Q: What is the target, and where is the site?

A: It is an HD domain-containing protein from Clupeocephala, possibly a single domain of it. The site is largely helical, mixing aromatic and charged side chains, with loops alongside. Everything said here about binding comes from computed structures, not measurements.

Q: The target sequence is: MKRLQVEHAPHCSHEAKLVKLADKLYNLRDLNRCTPVGWTAERVQDYFIWASEVVKGLRGTNPALEEKLDQLFQQRNVHI

The starting nanobody, numbered sequentially, is: EVQLQASGGGLVQAGGSLRLSCAASGSTDNLYQMAWYRQSPGKERELVAKSFVRTTSYADSVKGRFTISNDAAKNTVDLQMNSLKPEDTAVYYCNANAFTSIYSGRPDINVWGQGTQVTVSS

The predicted pose of the binder on its target:
């Protein structure tokens, strides 16, 4: 018999963090490839700045994804 | 859906202080900016202060007297109002902006809270 609440909560939180990291990585790569219609360069930069703050809340989840995100932030001169 | 609840208004003597608070609830993950606006009778709503990530800005009329601050853990933004003057009398509104999908083509989400009355007597 499974103990769903105890086994479920840690996995759901970590998996949700992984999904959030991956989502940011794909979005930032796509912003580098093509600026969305109606967006300015300033808006793209604001998105990167905002994304960096979101990622700070996800640190410790996956070093490989975090390293890739940090490279994108550094390319845009966004502090950690 | 994002909902904003503003609080902290009231009646205060000139030279006094008030602290307004705005709590955001609902789907807050993509919020990137929170701001305070105010509207006096017969005037248009004007920006008082805004907070984007770690950057703040203020209307010239309130610089040095008002301070906006964030608590990201609580999804709140506060406005500390010092050295209040009768001309600061207004309804104060909390405002928030959130990013939409980069693929949607839709503009950012803009949400307003209910106003809170601030009255400064001489």
């Amino acid at each position: 018999m499974k103990r769903l609440q105890v086994e479920h909560a840690p996995h759901c939180s970590h998996e949700a963090k992984l999904v959030k990291l991956a989502d940011k990585l794909y979005n930032l790569r796509d912003l580098n490839r093509c600026t969305p219609v109606g967006w300015t360069a300033e808006r793209v930069q604001d998105y990167f700045i905002w994304a960096s703050e979101v990622v700070k809340g996800l640190r410790g989840t996956n070093p490989a994804l975090e390293e890739k995100l940090d490279q994108l932030f550094q390319q845009r001169n966004v502090h950690i | 859906e994002v909902q904003l609840q503003a609080s902290g208004g009231g009646l205060v003597q000139a030279g006094g202080s008030l602290r307004l608070s705005c709590a955001a609830s609902g789907s807050t993950d993509n919020l990137y900016q929170m701001a305070w606006y105010r509207q006096s009778p017969g005037k248009e709503r004007e920006l008082v202060a805004k907070s984007f990530v770690r950057t703040t800005s203020y209307a010239d009329s309130v610089k040095g007297r008002f301070t906006i601050s964030n608590d990201a853990a609580k999804n709140t933004v506060d406005l500390q109002m010092n050295s209040l003057k009768p001309e600061d009398t207004a309804v104060y509104y909390c405002n928030a902006n959130a990013f939409t999908s980069i693929y949607s083509g839709r503009p950012d989400i803009n949400v307003w809270g209910q106003g809170t009355q601030v009255t400064v007597s001489s």

What does p.Tyr32Trp + p.Arg54Lys + p.Phe99Trp do to this first template?

A: Binder Tyr32 (CDR1) hydrogen-bonds to target Arg43 and rests on Trp50. Binder Arg54 (CDR2) pairs with target Glu53, near Lys56, while binder Phe99 (CDR3) lies against target Arg43, Tyr47 and Trp50. Predicted affinity is far lower. No reliable pose emerges, and no single replacement can be blamed.

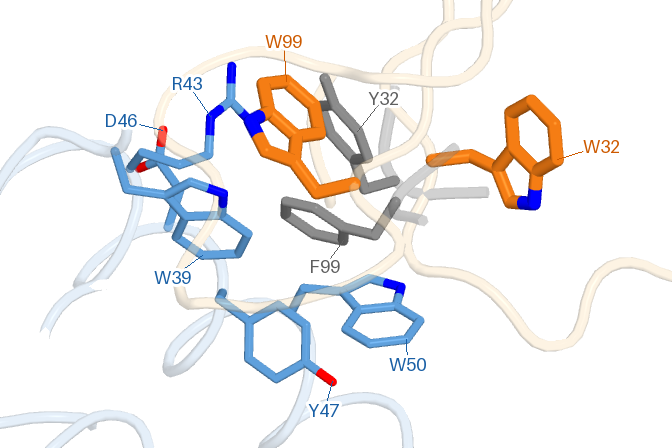
Replacements p.Phe99Trp and p.Tyr32Trp overlaid on the template's pose near target Arg43, Tyr47 and Trp50, with old side chains gray, new ones orange and target residues blue. Dashes in these pictures mark polar contacts in a single prediction; a bond that most other predictions lack is treated as absent in the text.

Q: What about p.Thr100Gly?

A: Binder Thr100, in CDR3, has no steady target contact. The variant is a poorer predicted binder. The glycine only grazes target Trp39 and may loosen the loop.

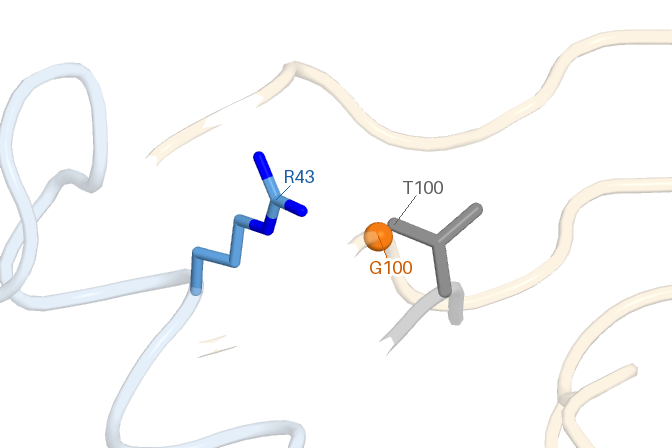
Replacement p.Thr100Gly near target Arg43.

Q: And p.Asp29Asn + p.Val53Phe?

A: Binder Asp29 (CDR1) forms a salt bridge with target Lys20, and binder Val53 (CDR2) touches target Trp50 and Glu53. The pair is predicted to be very damaging. The pose becomes uncertain, perhaps through lost charge, added bulk or both.

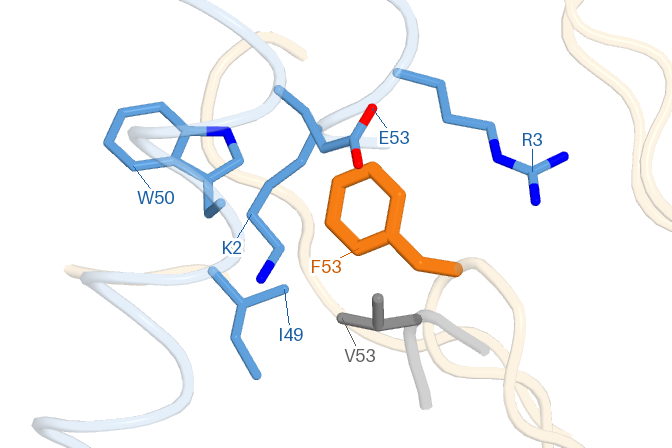
Replacement p.Val53Phe near target Ile49, Trp50 and Glu53.

Q: How does p.Asp29Glu + p.Asp108Asn fare?

A: Binder Asp29 and Asp108 (CDR3) form salt bridges with target Lys20 and Arg43, respectively. The step is predicted to be tolerated, without gain, so the template stays. Both bridges go, as does binder Leu31's backbone hydrogen bond to target Trp50, though binder Asn108 still touches that arginine. New contacts may compensate: binder Asn30 hydrogen-bonds to target Gln5, and binder Leu31 meets target Leu4.

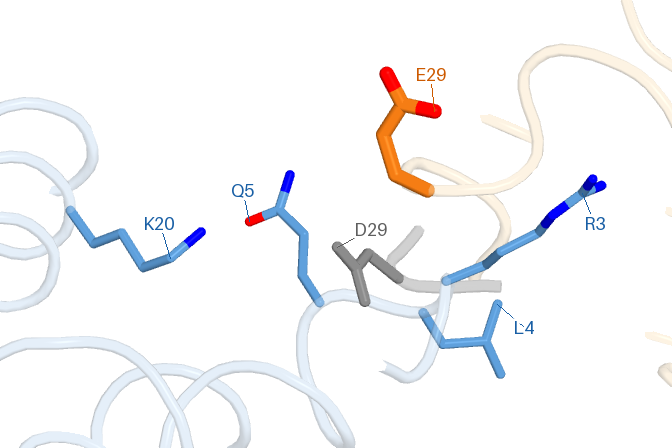
Replacement p.Asp29Glu near target Arg3, Leu4, Gln5 and Lys20.

Q: What happens with p.Leu31Trp + p.Phe99Glu?

A: Binder Leu31 bonds to target Trp50 through its backbone, and binder Phe99 sits against target Arg43, Tyr47 and Trp50. This variant is far inferior by the score. Its placement is unreliable; a charge among aromatic rings could be costly, but so could the bulkier residue 31.

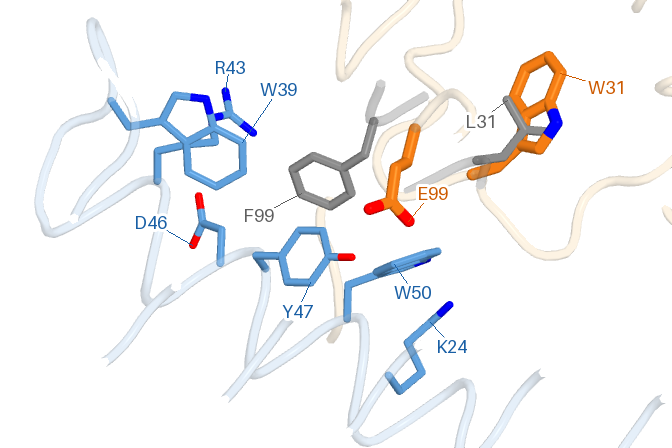
Replacements p.Phe99Glu and p.Leu31Trp overlaid on the template's pose near target Lys24, Arg43, Tyr47 and Trp50.

Q: And p.Phe99Asn alone?

A: This removes the same ring from target Arg43, Tyr47 and Trp50. Predicted affinity is much lower. No convincing pose remains, suggesting that a small polar side chain cannot cover this aromatic patch.

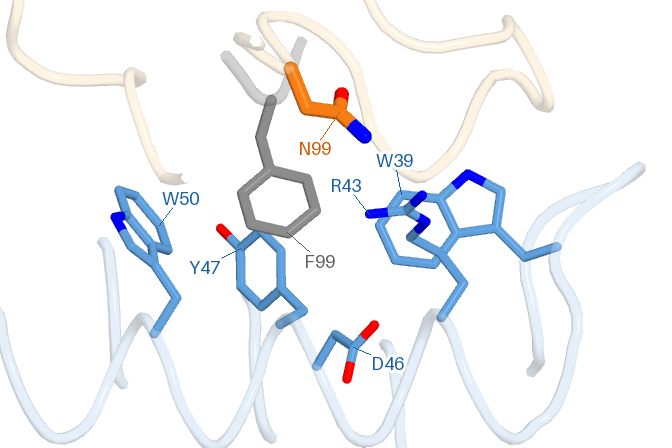
Replacement p.Phe99Asn overlaid on the template's pose near target Arg43, Tyr47 and Trp50.

Q: What of p.Gln33Glu + p.Ala98Ser?

A: Neither binder residue, in CDR1 and CDR3 respectively, steadily touches the target. The pair is predicted to be damaging. The new residues make no steady contact either, but the pose shifts, separating binder Phe99 from target Arg43 and binder Ile102 from target Tyr47. The effect is probably indirect, through loop support.

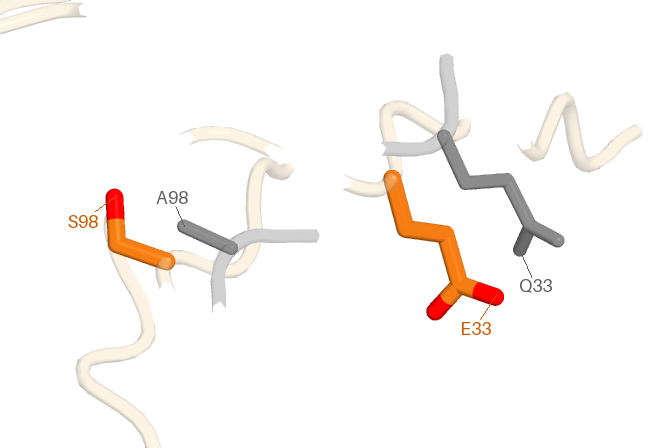
Replacements p.Gln33Glu and p.Ala98Ser, with no target residue close enough to draw.

Q: How about p.Leu31Ile + p.Val53Pro + p.Arg54Ser?

A: Binder Leu31 and Val53 both meet target Trp50, and binder Val53 and Arg54 meet target Glu53, the arginine through a salt bridge. The result is a better predicted binder and becomes the template. In a shifted pose, binder Ile31 and Pro53 keep their predecessors' contacts, while Ser54 only brushes target Glu53. Proline may stiffen CDR2, and losing arginine may ease repulsion from target Lys56, but the contributions cannot be separated.

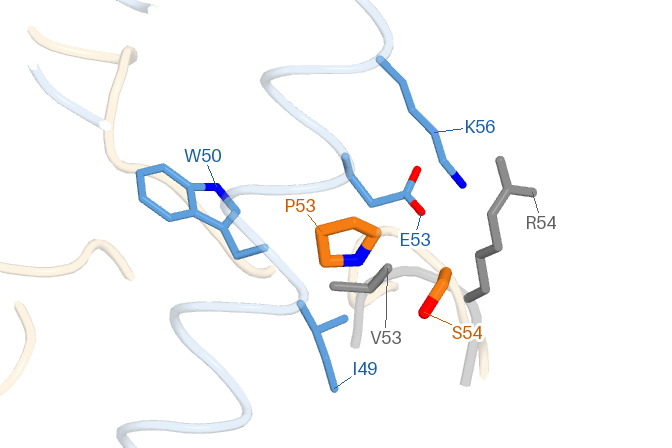
Replacements p.Val53Pro and p.Arg54Ser near target Trp50, Glu53 and Lys56.

Q: What does p.Asn30Val + p.Pro53Asn do?

A: Binder Asn30 grazes target Trp50, and binder Pro53 rests on target Trp50 and Glu53. By the score, the variant is greatly inferior. No dependable pose is found. Losing proline's rigid, nonpolar ring may matter, though position 30 changes too.

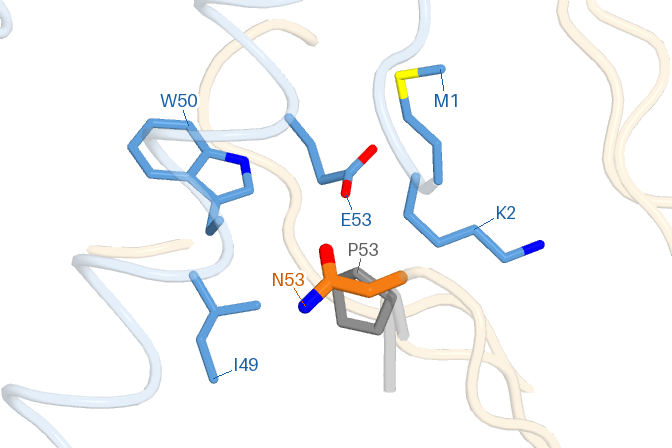
Replacement p.Pro53Asn near target Ile49, Trp50 and Glu53.

Q: And p.Phe52Asn + p.Phe99Trp?

A: Binder Phe52 (CDR2) covers target Asp46 and Ile49, and binder Phe99 covers target Arg43, Tyr47 and Trp50. Predicted affinity is higher, and both replacements join the template. The pose shifts: binder Asn52 has no steady contact, while Trp99 keeps the old partners and adds target Trp39 and Asp46. The larger ring plausibly fills the patch better. It also appears in the first step, however, so any benefit seems to depend on its neighbors.

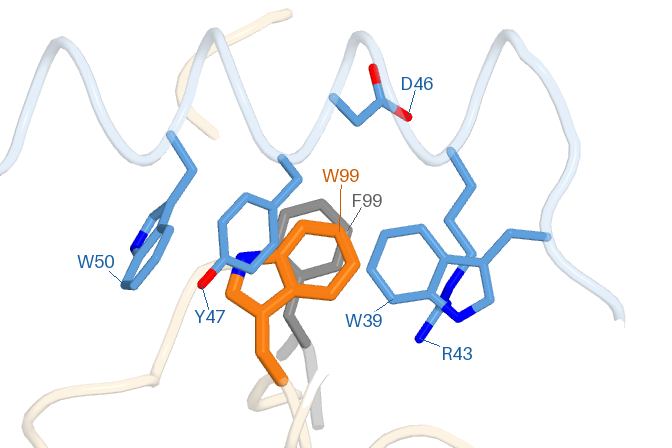
Replacement p.Phe99Trp among target Trp39, Arg43, Asp46, Tyr47 and Trp50.

Q: What about p.Ile102Val?

A: Binder Ile102, in CDR3, nestles among target Asn27, Leu31, Trp39 and Tyr47. The replacement gives a poorer predicted binder. Valine keeps the same partners but, one carbon smaller, probably fills this largely hydrophobic pocket less well.

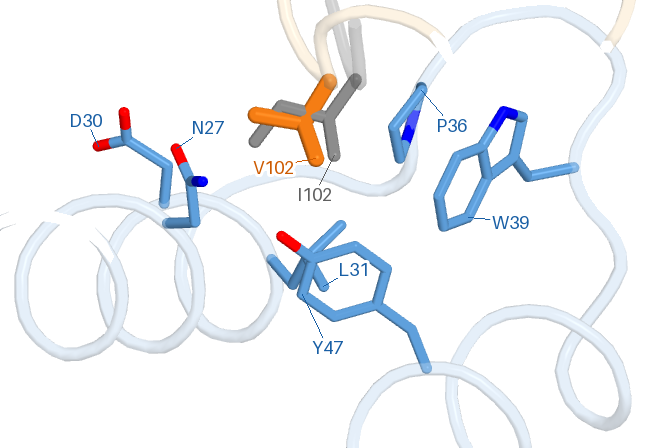
Replacement p.Ile102Val among target Asn27, Leu31, Trp39 and Tyr47.

Q: How does p.Tyr103His fare?

A: Binder Tyr103, in CDR3, leans on target Asp30 and hydrogen-bonds to it. The replacement is predicted to be advantageous and enters the template. Histidine keeps those interactions and adds target Tyr26. The pose shifts, and binder Ser54 gains a backbone hydrogen bond to target Asp46. The smaller polar ring may let the whole binder settle more snugly.

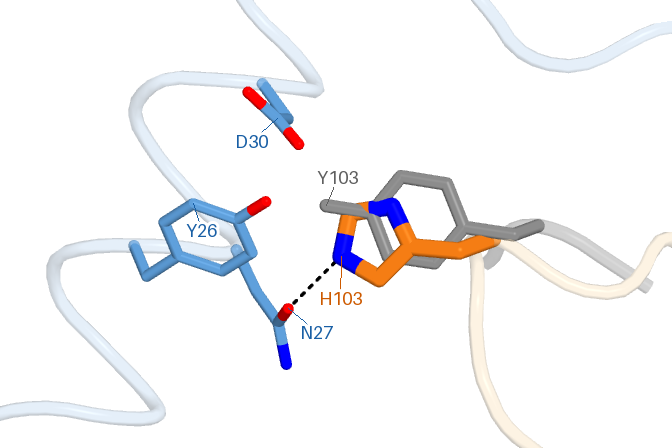
Replacement p.Tyr103His near target Tyr26, Asn27 and Asp30.

Q: And p.Pro53Leu?

A: Binder Pro53 now sits against target Asp46, Ile49 and Trp50. Predicted affinity is far lower. Leucine meets target Trp50 and Glu53 in a displaced pose; binder Ser54 loses its hydrogen bonds to target Asp46, and binder His103 leaves target Tyr26. Proline's compact, constrained shape seems to matter more than hydrophobicity alone.

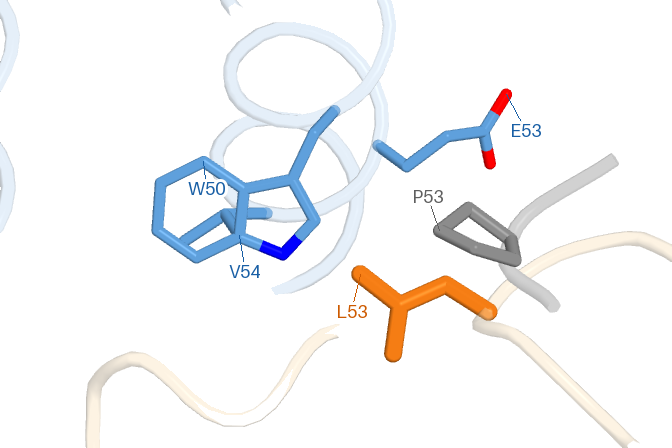
Replacement p.Pro53Leu near target Trp50, Glu53 and Val54, with the old binder overlaid on the new pose.

Q: What happens with p.Gly26Asn + p.Tyr32Leu + p.Ile102Val?

A: Binder Gly26 (CDR1) brushes target Val6, binder Tyr32 rests on target Trp50, and binder Ile102 occupies the pocket by target Trp39. This is a much poorer predicted binder. There is no trustworthy pose. Valine is already unfavorable alone, and the CDR1 replacements may add to the cost.

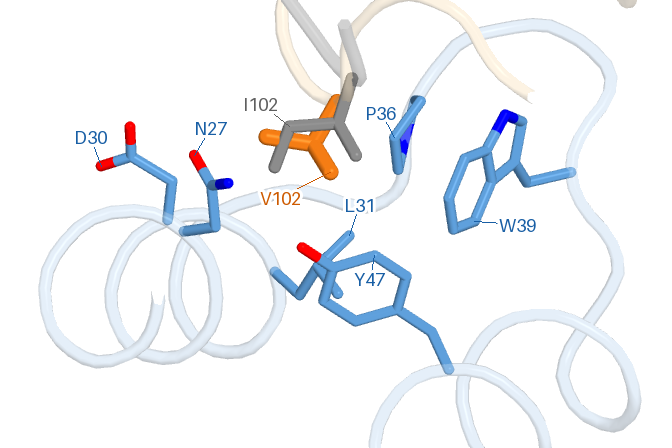
Replacement p.Ile102Val near target Leu31, Trp39 and Tyr47.

Q: What of p.Ser27Tyr?

A: Binder Ser27, in CDR1, makes glancing contact with target Arg3. Predicted affinity is about unchanged, and the template stays. Tyrosine finds no steady partner, suggesting a peripheral position.

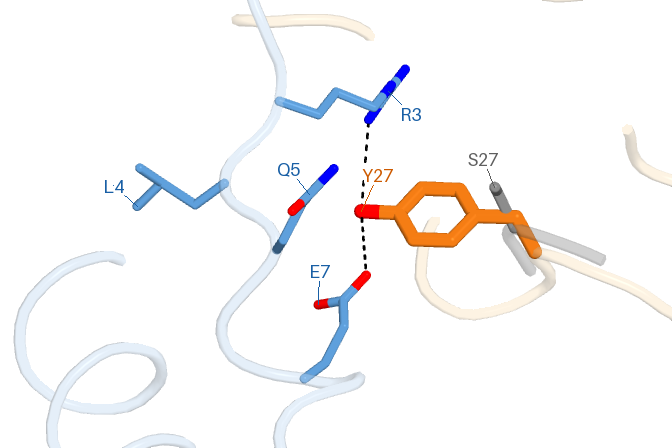
Replacement p.Ser27Tyr near target Arg3, Leu4, Gln5 and Glu7.

Q: And p.Tyr32His?

A: Binder Tyr32 lies against target Trp50. The replacement is predicted to be tolerated, but brings no gain and is not kept. Histidine preserves the contact, so a smaller flat ring apparently suffices.

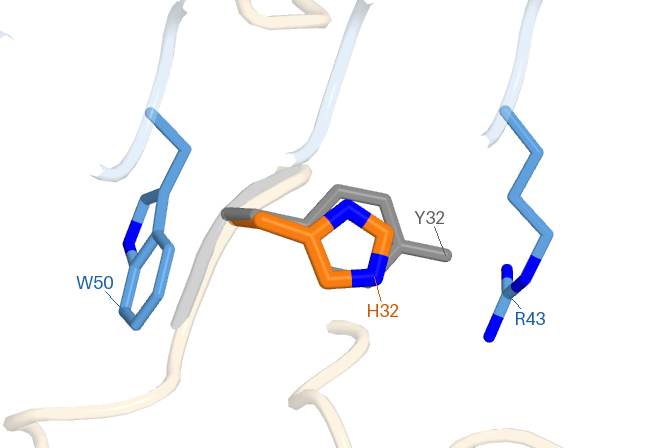
Replacement p.Tyr32His near target Arg43 and Trp50.

Q: How about p.Asn30Phe + p.Pro53Arg + p.Ile102Phe?

A: Binder Asn30 skims target Trp50, binder Pro53 meets target Asp46, Ile49 and Trp50, and binder Ile102 fills the pocket by target Trp39. The combination is predicted to be severely damaging. No credible pose results. Every new side chain is larger, so crowding is plausible, but its source is unresolved.

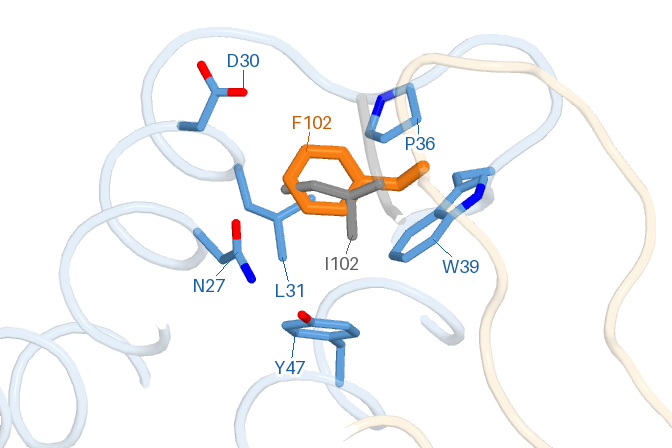
Replacement p.Ile102Phe near target Asn27, Leu31, Trp39 and Tyr47.

Q: Which design is best overall?

A: The template carrying p.Leu31Ile + p.Phe52Asn + p.Val53Pro + p.Arg54Ser + p.Phe99Trp + p.Tyr103His. It is a far better predicted binder than the start, with a confidently modelled interface.

Its sequence is: EVQLQASGGGLVQAGGSLRLSCAASGSTDNIYQMAWYRQSPGKERELVAKSNPSTTSYADSVKGRFTISNDAAKNTVDLQMNSLKPEDTAVYYCNANAWTSIHSGRPDINVWGQGTQVTVSS

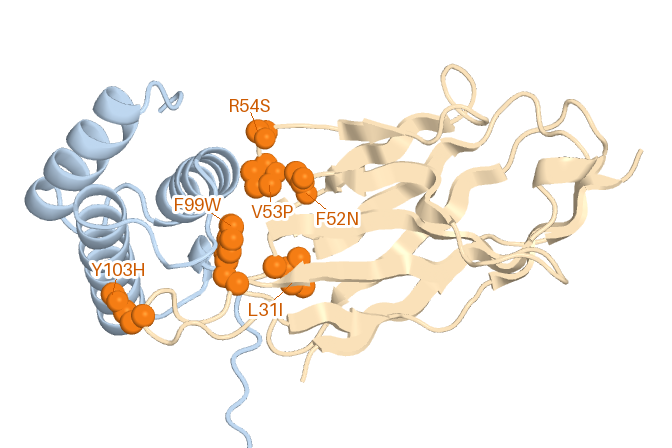
The final complex, with the target pale blue, the binder pale orange and side chains that differ from the start as orange spheres.

Q: What does this target want from a binder?

A: The predictions favor a large aromatic at binder position 99, covering target Trp39, Arg43, Asp46, Tyr47 and Trp50, with isoleucine at 102 filling the adjoining pocket. They favor histidine at binder 103 against target Tyr26 and Asp30, proline at binder 53 against target Ile49 and Trp50, and serine at binder 54 bonding to target Asp46. Target Trp50 also takes a backbone hydrogen bond from binder Ile31 and a modest ring at binder 32. Binder Asp29 and Asp108 pair with target Lys20 and Arg43, though these bridges appear replaceable.

The predictions argue against small polar or acidic residues at binder 99, shrinking 102, glycine at 100, giving up Pro53, and changing the supporting residues 33 and 98 together.